# Editing an antibody against a DUF7683 protein

The target is a DUF7683 domain-containing protein from the Rhizobium/Agrobacterium group.

Target sequence: MQKVERYIASFEKTGSRLLIKKVRIPGDDLEYLKTIFAVKDDDPCMYDYYDLTEDLAEKLIERYGFEFSFSEFDYALGAEAV

Starting antibody Fv: VH: QVQLQQPGTDLVKPGASVKLSCKASGYTFTYHWMHWVKQRPGQGLEWIGNIRPRDGSTNQNEKFKNKATLTVDKSSSTAYMHLSSLTSEDSAVYYCAIDDFDGIYWGQGTTLTVSS VL: DIVMTQSQKFMSTSVGDRVSVTCKASQNIKDKLAWYQQKPGQSPKALIYSASTRASGVPDRFTGSGSGTDFTLTISDVQSEDLTEYFCEQGDSDPLTFGGGTKLEIK

Structure prediction before any mutation:
Amino acid sequence: MQKVERYIASFEKTGSRLLIKKVRIPGDDLEYLKTIFAVKDDDPCMYDYYDLTEDLAEKLIERYGFEFSFSEFDYALGAEAV
Amino acid sequence: QVQLQQPGTDLVKPGASVKLSCKASGYTFTYHWMHWVKQRPGQGLEWIGNIRPRDGSTNQNEKFKNKATLTVDKSSSTAYMHLSSLTSEDSAVYYCAIDDFDGIYWGQGTTLTVSS
Amino acid sequence: DIVMTQSQKFMSTSVGDRVSVTCKASQNIKDKLAWYQQKPGQSPKALIYSASTRASGVPDRFTGSGSGTDFTLTISDVQSEDLTEYFCEQGDSDPLTFGGGTKLEIK
Repeated sequence: MQKVERYIASFEKTGSRLLIKKVRIPGDDLEYLKTIFAVKDDDPCMYDYYDLTEDLAEKLIERYGFEFSFSEFDYALGAEAV
Repeated sequence: QVQLQQPGTDLVKPGASVKLSCKASGYTFTYHWMHWVKQRPGQGLEWIGNIRPRDGSTNQNEKFKNKATLTVDKSSSTAYMHLSSLTSEDSAVYYCAIDDFDGIYWGQGTTLTVSS
Repeated sequence: DIVMTQSQKFMSTSVGDRVSVTCKASQNIKDKLAWYQQKPGQSPKALIYSASTRASGVPDRFTGSGSGTDFTLTISDVQSEDLTEYFCEQGDSDPLTFGGGTKLEIK
């Protein structure tokens, strides 16, 4: 298993669709993330991108205190190797 | 570092089709929308459209909806633009580009010449 | 479509001068404006994005300002390599659109 940092990426919905922000998920929280995302069968370590829905965002707000504005941005969970 | 590799030139006949490529490296390919831009001498720059590699979603300038088709191959980290029914007005330099947090990155461009 | 207007097609300047290139949007684009430099035979090089943020590696003499509809690229202490073409782009809404360009020439 490769060490990774996980984050929520924010993308503008229109125009250039600029990636505007990455907010790091603290700690190694893979097991929690697996309880709320539909993990792909071939990606058990969640190295791929997973789109956020408003329902998932509510869970992330409760656990991490993130802020979301789905009217302005799209969001995804990502991972980068350390 | 972000790199977008495009073939330098292509020469085609009127009425034919061509498939231009843009090979990405130095970032996660599925991460950013990829934009395509046309530049003709004296006509400036025109946005053709963009594509999101993870699901193939596109947004396209209405001007090009019957001219250009955007696709990706995630396994090779390559974006493609198919241009159909070529005329001399399609002779141009075509760029791929991405917008990232720290800048805007462009390929070197493919010069397409449509000539009898 | 948002029309981006660069009213000066050509501007004459001298090495060491301060010059300002302007760009006007046909509607409010907030700060969603980029400035590019393009030398003959090369791809565009981003100078400024988000109206005033200098891209990595761009010299301090390039400064972007403005918001809404009126934007300015200012080049202080013009160098000989700066005598080339500049254009703006709005990144606020589809279709993304570009200004017609402004060429800086030696006086």

The site includes the target's T14–L19 and Y47–D51 loops and strand residues such as F11, K22 and D74. Antibody residues carry H: (heavy chain) or L: (light chain), while target residues have no prefix. Numbering is sequential along each chain.

All structures and binding outcomes here are computed, not measured. Each candidate is made from and compared with the reference, the best design so far.

## 1. L:D92->N

What does L:D92->N do to affinity?

Result: It leaves predicted affinity about the same and is not kept. This CDR-L3 residue hydrogen-bonds to T14 through its backbone before and after, which may explain why its charge matters little.

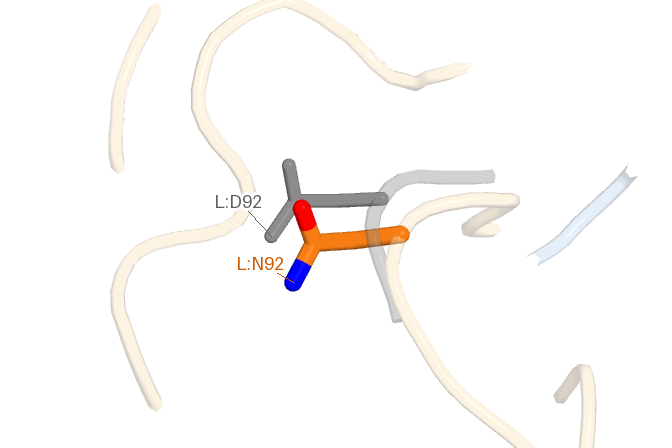
L:D92->N, with the old side chain gray and the new one orange; target residues, blue in close-ups, are too distant to appear here. Only one of the repeated predictions is pictured each time, with dashes for its possible hydrogen bonds; the description keeps to bonds found in a majority of the models.

## 2. H:Y31->F, H:W33->Y, L:D92->Y

Should these edits go into affinity maturation?

Result: They are optional; predicted binding seems unaffected, and the reference stays. In CDR-H1, H:F31 keeps Y7 and Y49 and adds A9, F11 and L19, while H:Y33 lies against R17 as tryptophan does. L:Y92 loses the backbone bond to T14. Gains and losses may cancel.

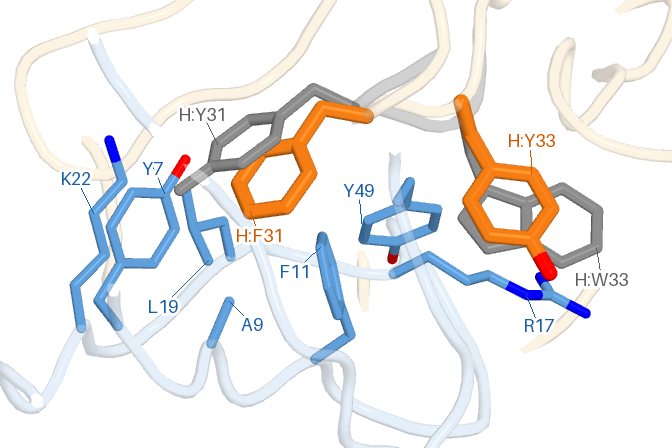
H:Y31->F and H:W33->Y beside Y7, F11, R17, L19 and Y49.

## 3. H:R52->N, H:D99->E, L:L96->F

Do these edits loosen the antibody's hold?

Result: Yes, the predicted hold is reduced, so they are dropped. In the reference, H:R52 grazes D74, H:D99 brushes S16, L18 and L19, and L:L96 rests against G15 and S16. Larger side chains might crowd that loop, but the candidate cannot be placed reliably.

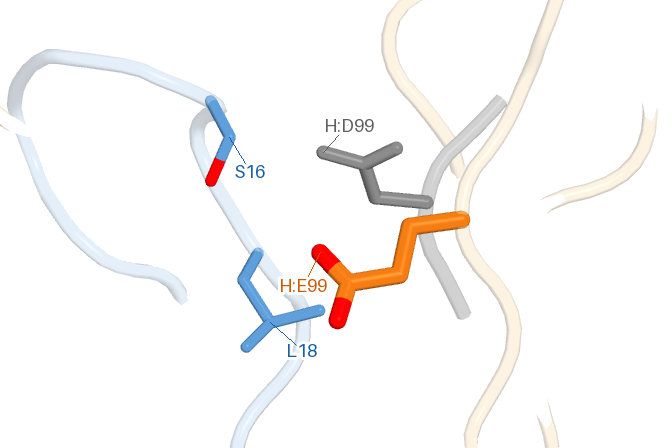
H:D99->E near S16 and L18, overlaid on the reference pose.

## 4. H:R54->I, L:D92->W, L:L96->F

Would this candidate bind differently from the reference?

Result: Yes, it is predicted to bind more weakly and is set aside. Isoleucine cannot keep the salt bridge from H:R54, in CDR-H2, to D51, and bulky rings replace residues beside T14, G15 and S16. With the new geometry uncertain, no single edit takes the blame.

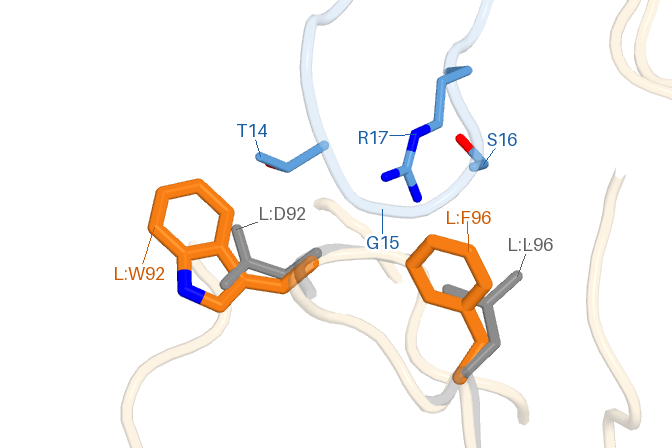
L:L96->F and L:D92->W near T14–R17, overlaid on the reference pose.

## 5. H:W33->Q, L:G91->N, L:D92->N

What do these edits do to affinity?

Result: They lower predicted affinity and are discarded. They remove the ring lying against R17 and add a side chain where L:G91 bonds backbone to backbone with S16. Either seems a likelier cause than L:D92->N, which is neutral alone, though no dependable structure settles it.

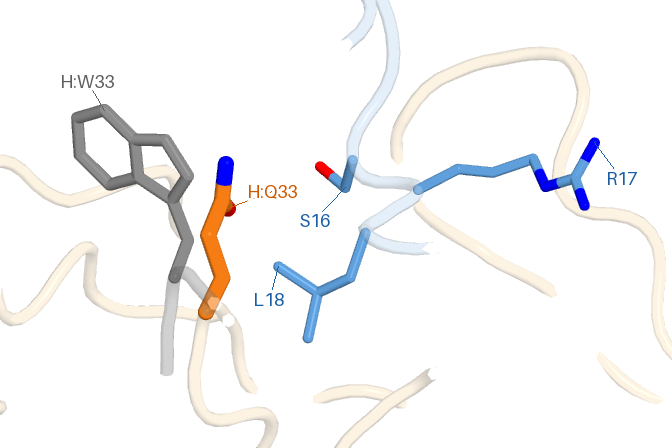
H:W33->Q beside S16, R17 and L18.

## 6. H:Y31->F

Should H:Y31->F go forward by itself?

Result: It is optional; modelled binding seems unaffected, and tyrosine stays. Without its hydroxyl, the ring adds A9, F11 and L19 to its contacts with Y7 and Y49, and H:T30 gains a hydrogen bond to D48. These contacts do not explain the lack of benefit.

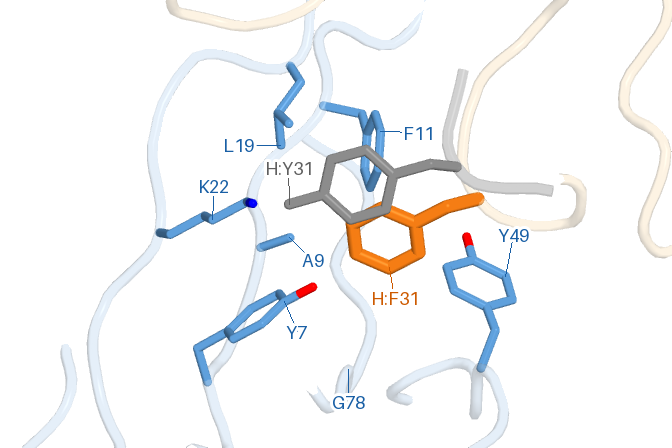
H:Y31->F among Y7, A9, F11, L19 and Y49.

## 7. H:Y31->F, H:W33->Y, H:F101->V

Does this combination reduce the hold on the target?

Result: No, the predicted hold is about the same, and the reference stands. The CDR-H1 rings still meet Y7, Y49 and R17. In CDR-H3, H:V101 settles against L19, I20 and K21, whereas phenylalanine only skims L19. H:D100 also gains a salt bridge to K22, with no evident net gain.

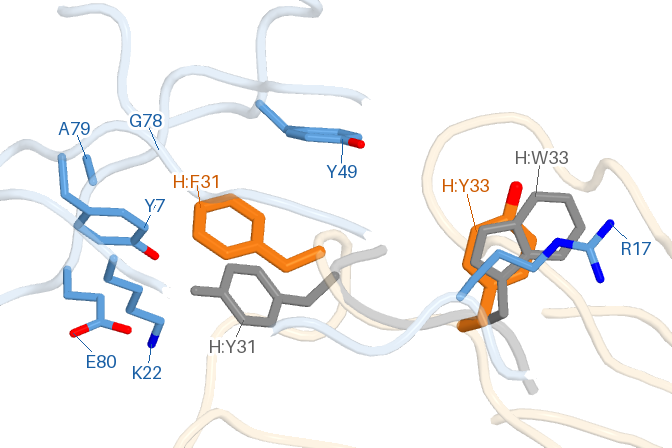
H:Y31->F and H:W33->Y beside Y7, R17, Y49 and G78.

## 8. H:R54->W, L:D92->K, L:D94->R

Would these edits alter binding?

Result: Yes, modelled binding is weaker, and they are not kept. They remove the charge pairing of H:R54 with D51 and of L:D94 with R17. A more positive CDR-L3 could also repel R17, although the candidate's placement is unresolved.

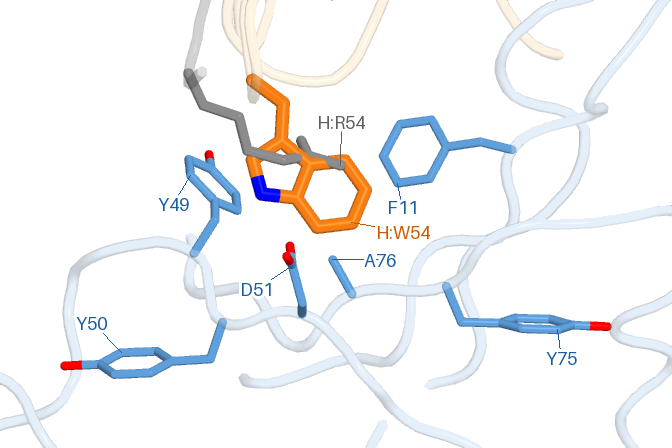
H:R54->W beside F11, Y49, Y50, D51, Y75 and A76.

## 9. H:R54->H, H:D100->P, L:D94->I

What happens to affinity with these edits?

Result: It is predicted to fall, so the reference stays. Again, D51 and R17 lose their salt-bridge partners. Proline may also constrain CDR-H3 where H:D100 lightly touches L18 and L19. No trustworthy pose helps separate these effects.

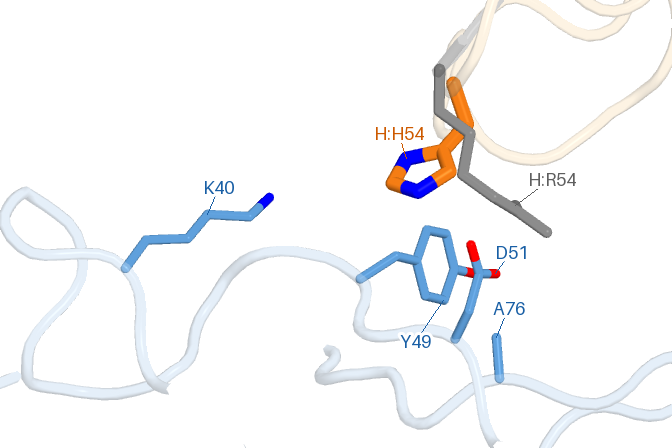
H:R54->H near K40, Y49, D51 and A76, overlaid on the reference pose.

## 10. H:D99->G, L:L96->I

Should this pair go into affinity maturation?

Result: Yes; it boosts predicted binding and gives the new reference. H:G99 stays at the edge of L18 and L19, and L:I96 keeps G15 but not S16. L:D94 gains a hydrogen bond to the G15 backbone, while H:N59 loses its bond to R17. Removing a charge beside leucines may lower the cost of shedding water, but neither edit is tested alone.

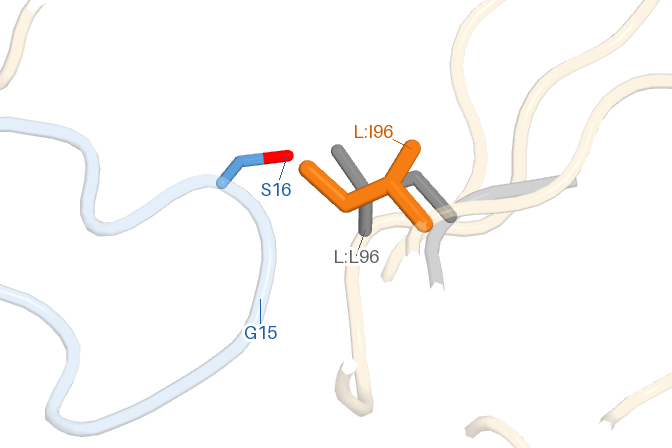
L:L96->I beside G15 and S16.

## 11. H:Y31->F, H:R54->L, L:G91->N

Do these edits weaken the hold?

Result: Yes, the computed hold is reduced, and they are dropped. The new side chains cannot keep the hydroxyl bond from H:Y31 to Y7 or the salt bridge from H:R54 to D51, and asparagine may crowd S16. The structure is too uncertain to say which matters.

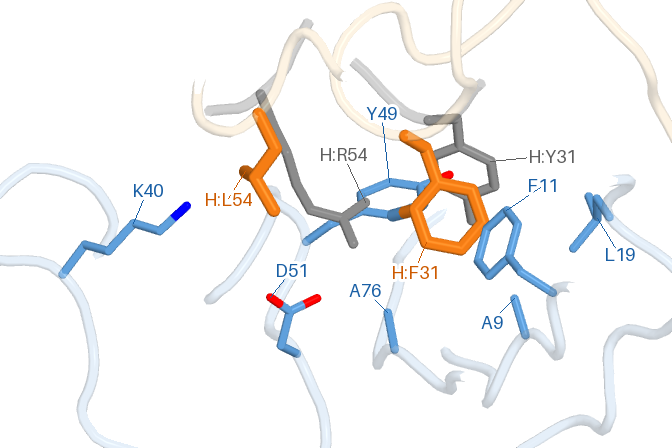
H:Y31->F and H:R54->L beside F11, L19, Y49 and D51.

## 12. H:W33->K, L:D94->H, L:I96->H

Would this candidate bind any differently?

Result: Yes, it is predicted to bind far more weakly and is rejected. R17 loses both its aromatic neighbour and its acidic partner, and a polar ring replaces the isoleucine against G15. Lysine could repel R17 as well, though no reliable arrangement emerges.

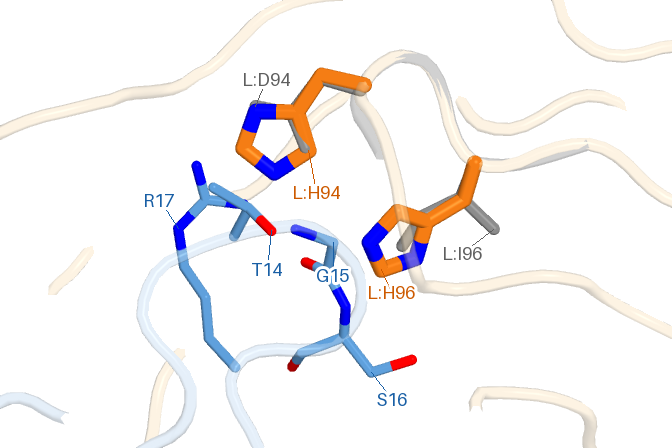
L:D94->H and L:I96->H near T14–R17, overlaid on the reference pose.

## 13. H:H32->N

What does H:H32->N do to affinity?

Result: It raises predicted affinity and joins the reference. In CDR-H1, histidine rests on L19, whereas asparagine meets F11 and hydrogen-bonds to the R17 backbone. H:T28 also gains contact with Y49. The smaller amide plausibly fits the loop's exposed backbone better.

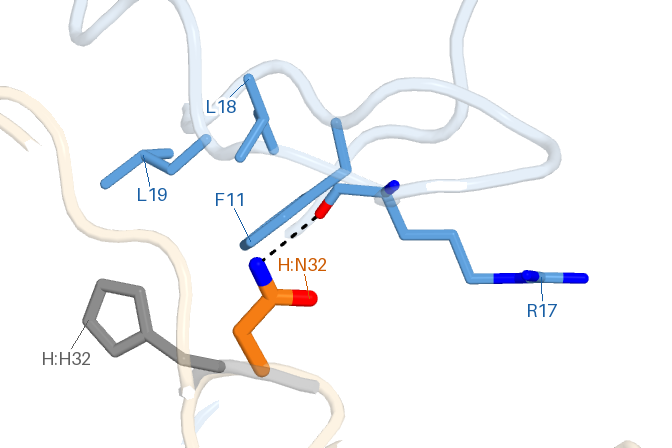
H:H32->N beside F11, R17, L18 and L19.

## 14. L:G91->S

Should L:G91->S go forward?

Result: No; it severely undermines predicted binding. Serine touches S16, but the backbone-to-backbone hydrogen bond disappears and the antibody shifts on the target. Glycine's small size or backbone freedom probably permits that bond, consistent with both candidates carrying L:G91->N.

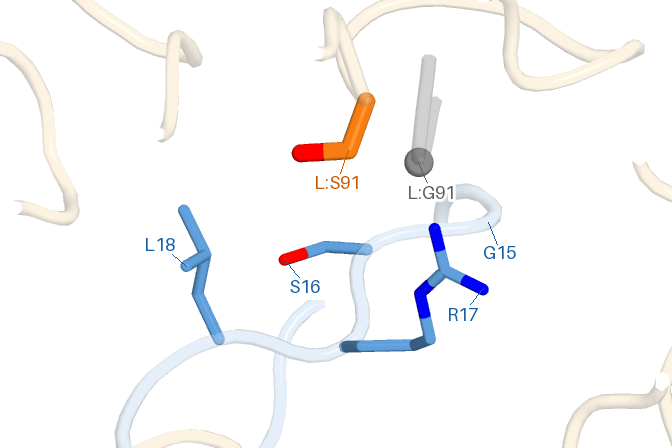
L:G91->S beside G15, S16, R17 and L18.

## 15. H:I104->L, L:D92->N, L:I96->L

Do these edits reduce the hold?

Result: No, the predicted hold becomes firmer, and all are kept. The restored L:L96 regains S16, H:L104 brushes S16 as well as L18, and L:N92 keeps the bond to T14. Elsewhere, L:E89 gains a hydrogen bond to S16 and H:F101 meets K22, while L:K32 loses packing against E12. A better fit around S16 may be responsible, but the credit cannot be divided.

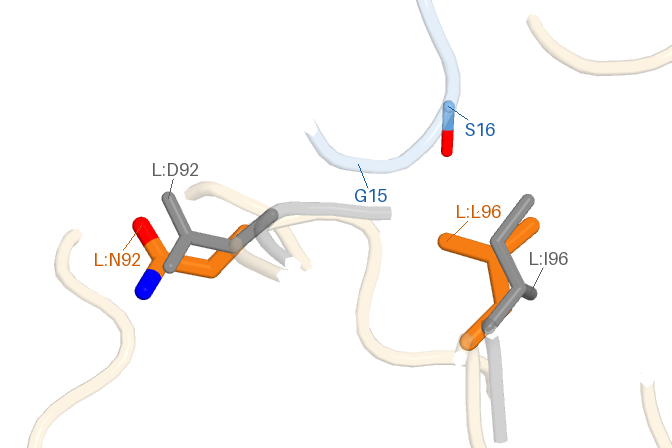
L:I96->L and L:D92->N beside G15 and S16.

## 16. H:Y31->F

Would H:Y31->F change binding in this reference?

Result: No, predicted binding is essentially the same, and tyrosine stays. Phenylalanine keeps F11, L19 and Y49 and adds Y7, A9 and K22. Either ring appears to suit this largely hydrophobic patch.

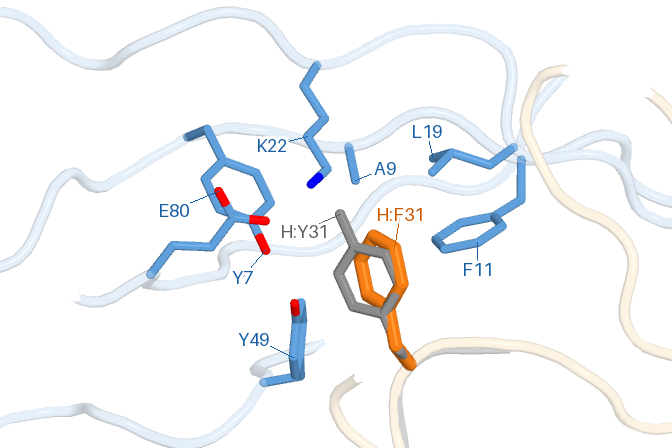
H:Y31->F among Y7, A9, F11, L19, K22 and Y49.

## 17. H:R54->Y

What does H:R54->Y do to affinity?

Result: It raises predicted affinity greatly and is kept. Tyrosine gives up the salt bridge to D51, but lies against Y50 and D51 and hydrogen-bonds to the D51 backbone. H:T28 and H:T30 gain packing against D48, and H:Y31 bonds to D51, while L:D94 loses its bond to G15.

A ring tipped with a hydroxyl may seat the heavy chain better on this loop. Isoleucine, tryptophan, histidine and leucine lack that combination, although each appears only alongside other edits.

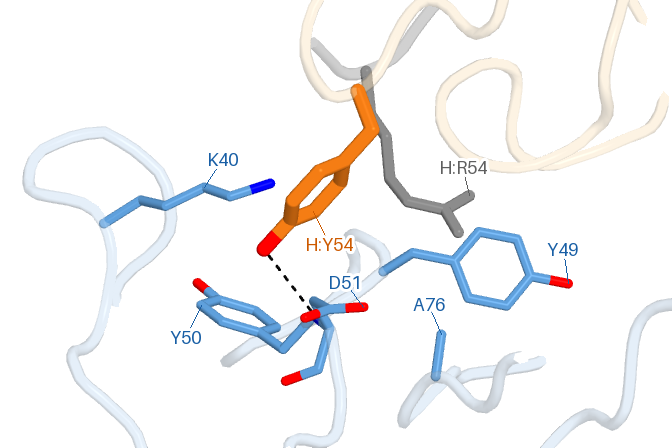
H:R54->Y beside K40, Y49, Y50, D51 and A76.

## What this target wants from a binder

Candidate 17 is the best design, with a confidently modelled interface and far better predicted binding than the start. It carries H:H32->N, H:R54->Y, H:D99->G, H:I104->L and L:D92->N.

Final sequence: VH: QVQLQQPGTDLVKPGASVKLSCKASGYTFTYNWMHWVKQRPGQGLEWIGNIRPYDGSTNQNEKFKNKATLTVDKSSSTAYMHLSSLTSEDSAVYYCAIGDFDGLYWGQGTTLTVSS VL: DIVMTQSQKFMSTSVGDRVSVTCKASQNIKDKLAWYQQKPGQSPKALIYSASTRASGVPDRFTGSGSGTDFTLTISDVQSEDLTEYFCEQGNSDPLTFGGGTKLEIK

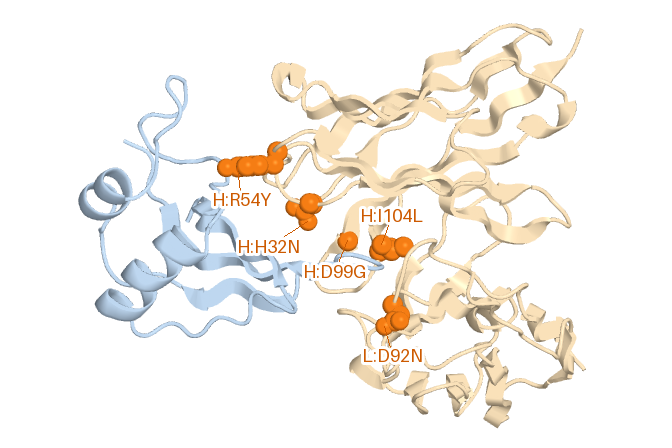
The final complex, with the target pale blue, the antibody pale orange and side chains that differ from the start as orange spheres.

At the T14–L19 loop, the predictions favor a close fit with backbone hydrogen bonds. Glycine at L:91 has the clearest support, and H:H35, L:E89 and aliphatic L:L96 join it around S16. For R17, they favor an aromatic at H:33 and an acid at L:94, though that evidence comes from combined edits, as does the case for H:G99 and H:L104.

Around F11 and the Y47–D51 loop, they favor tyrosine at H:54 and asparagine at H:32, each supported by a lone edit. H:31 accepts tyrosine or phenylalanine, but that swap is untested alongside H:Y54, where H:Y31 bonds to D51 and Y75. H:F101 along L19–K22 and salt bridges from H:R52 to D74 and L:K32 to E12 round out the interface.

The predictions argue against a side chain at L:91 and, less directly, against rings at L:96 or stripping R17 of its partners. Extra contacts alone do not ensure a predicted gain, and an existing salt bridge can be worth trading for a better fit.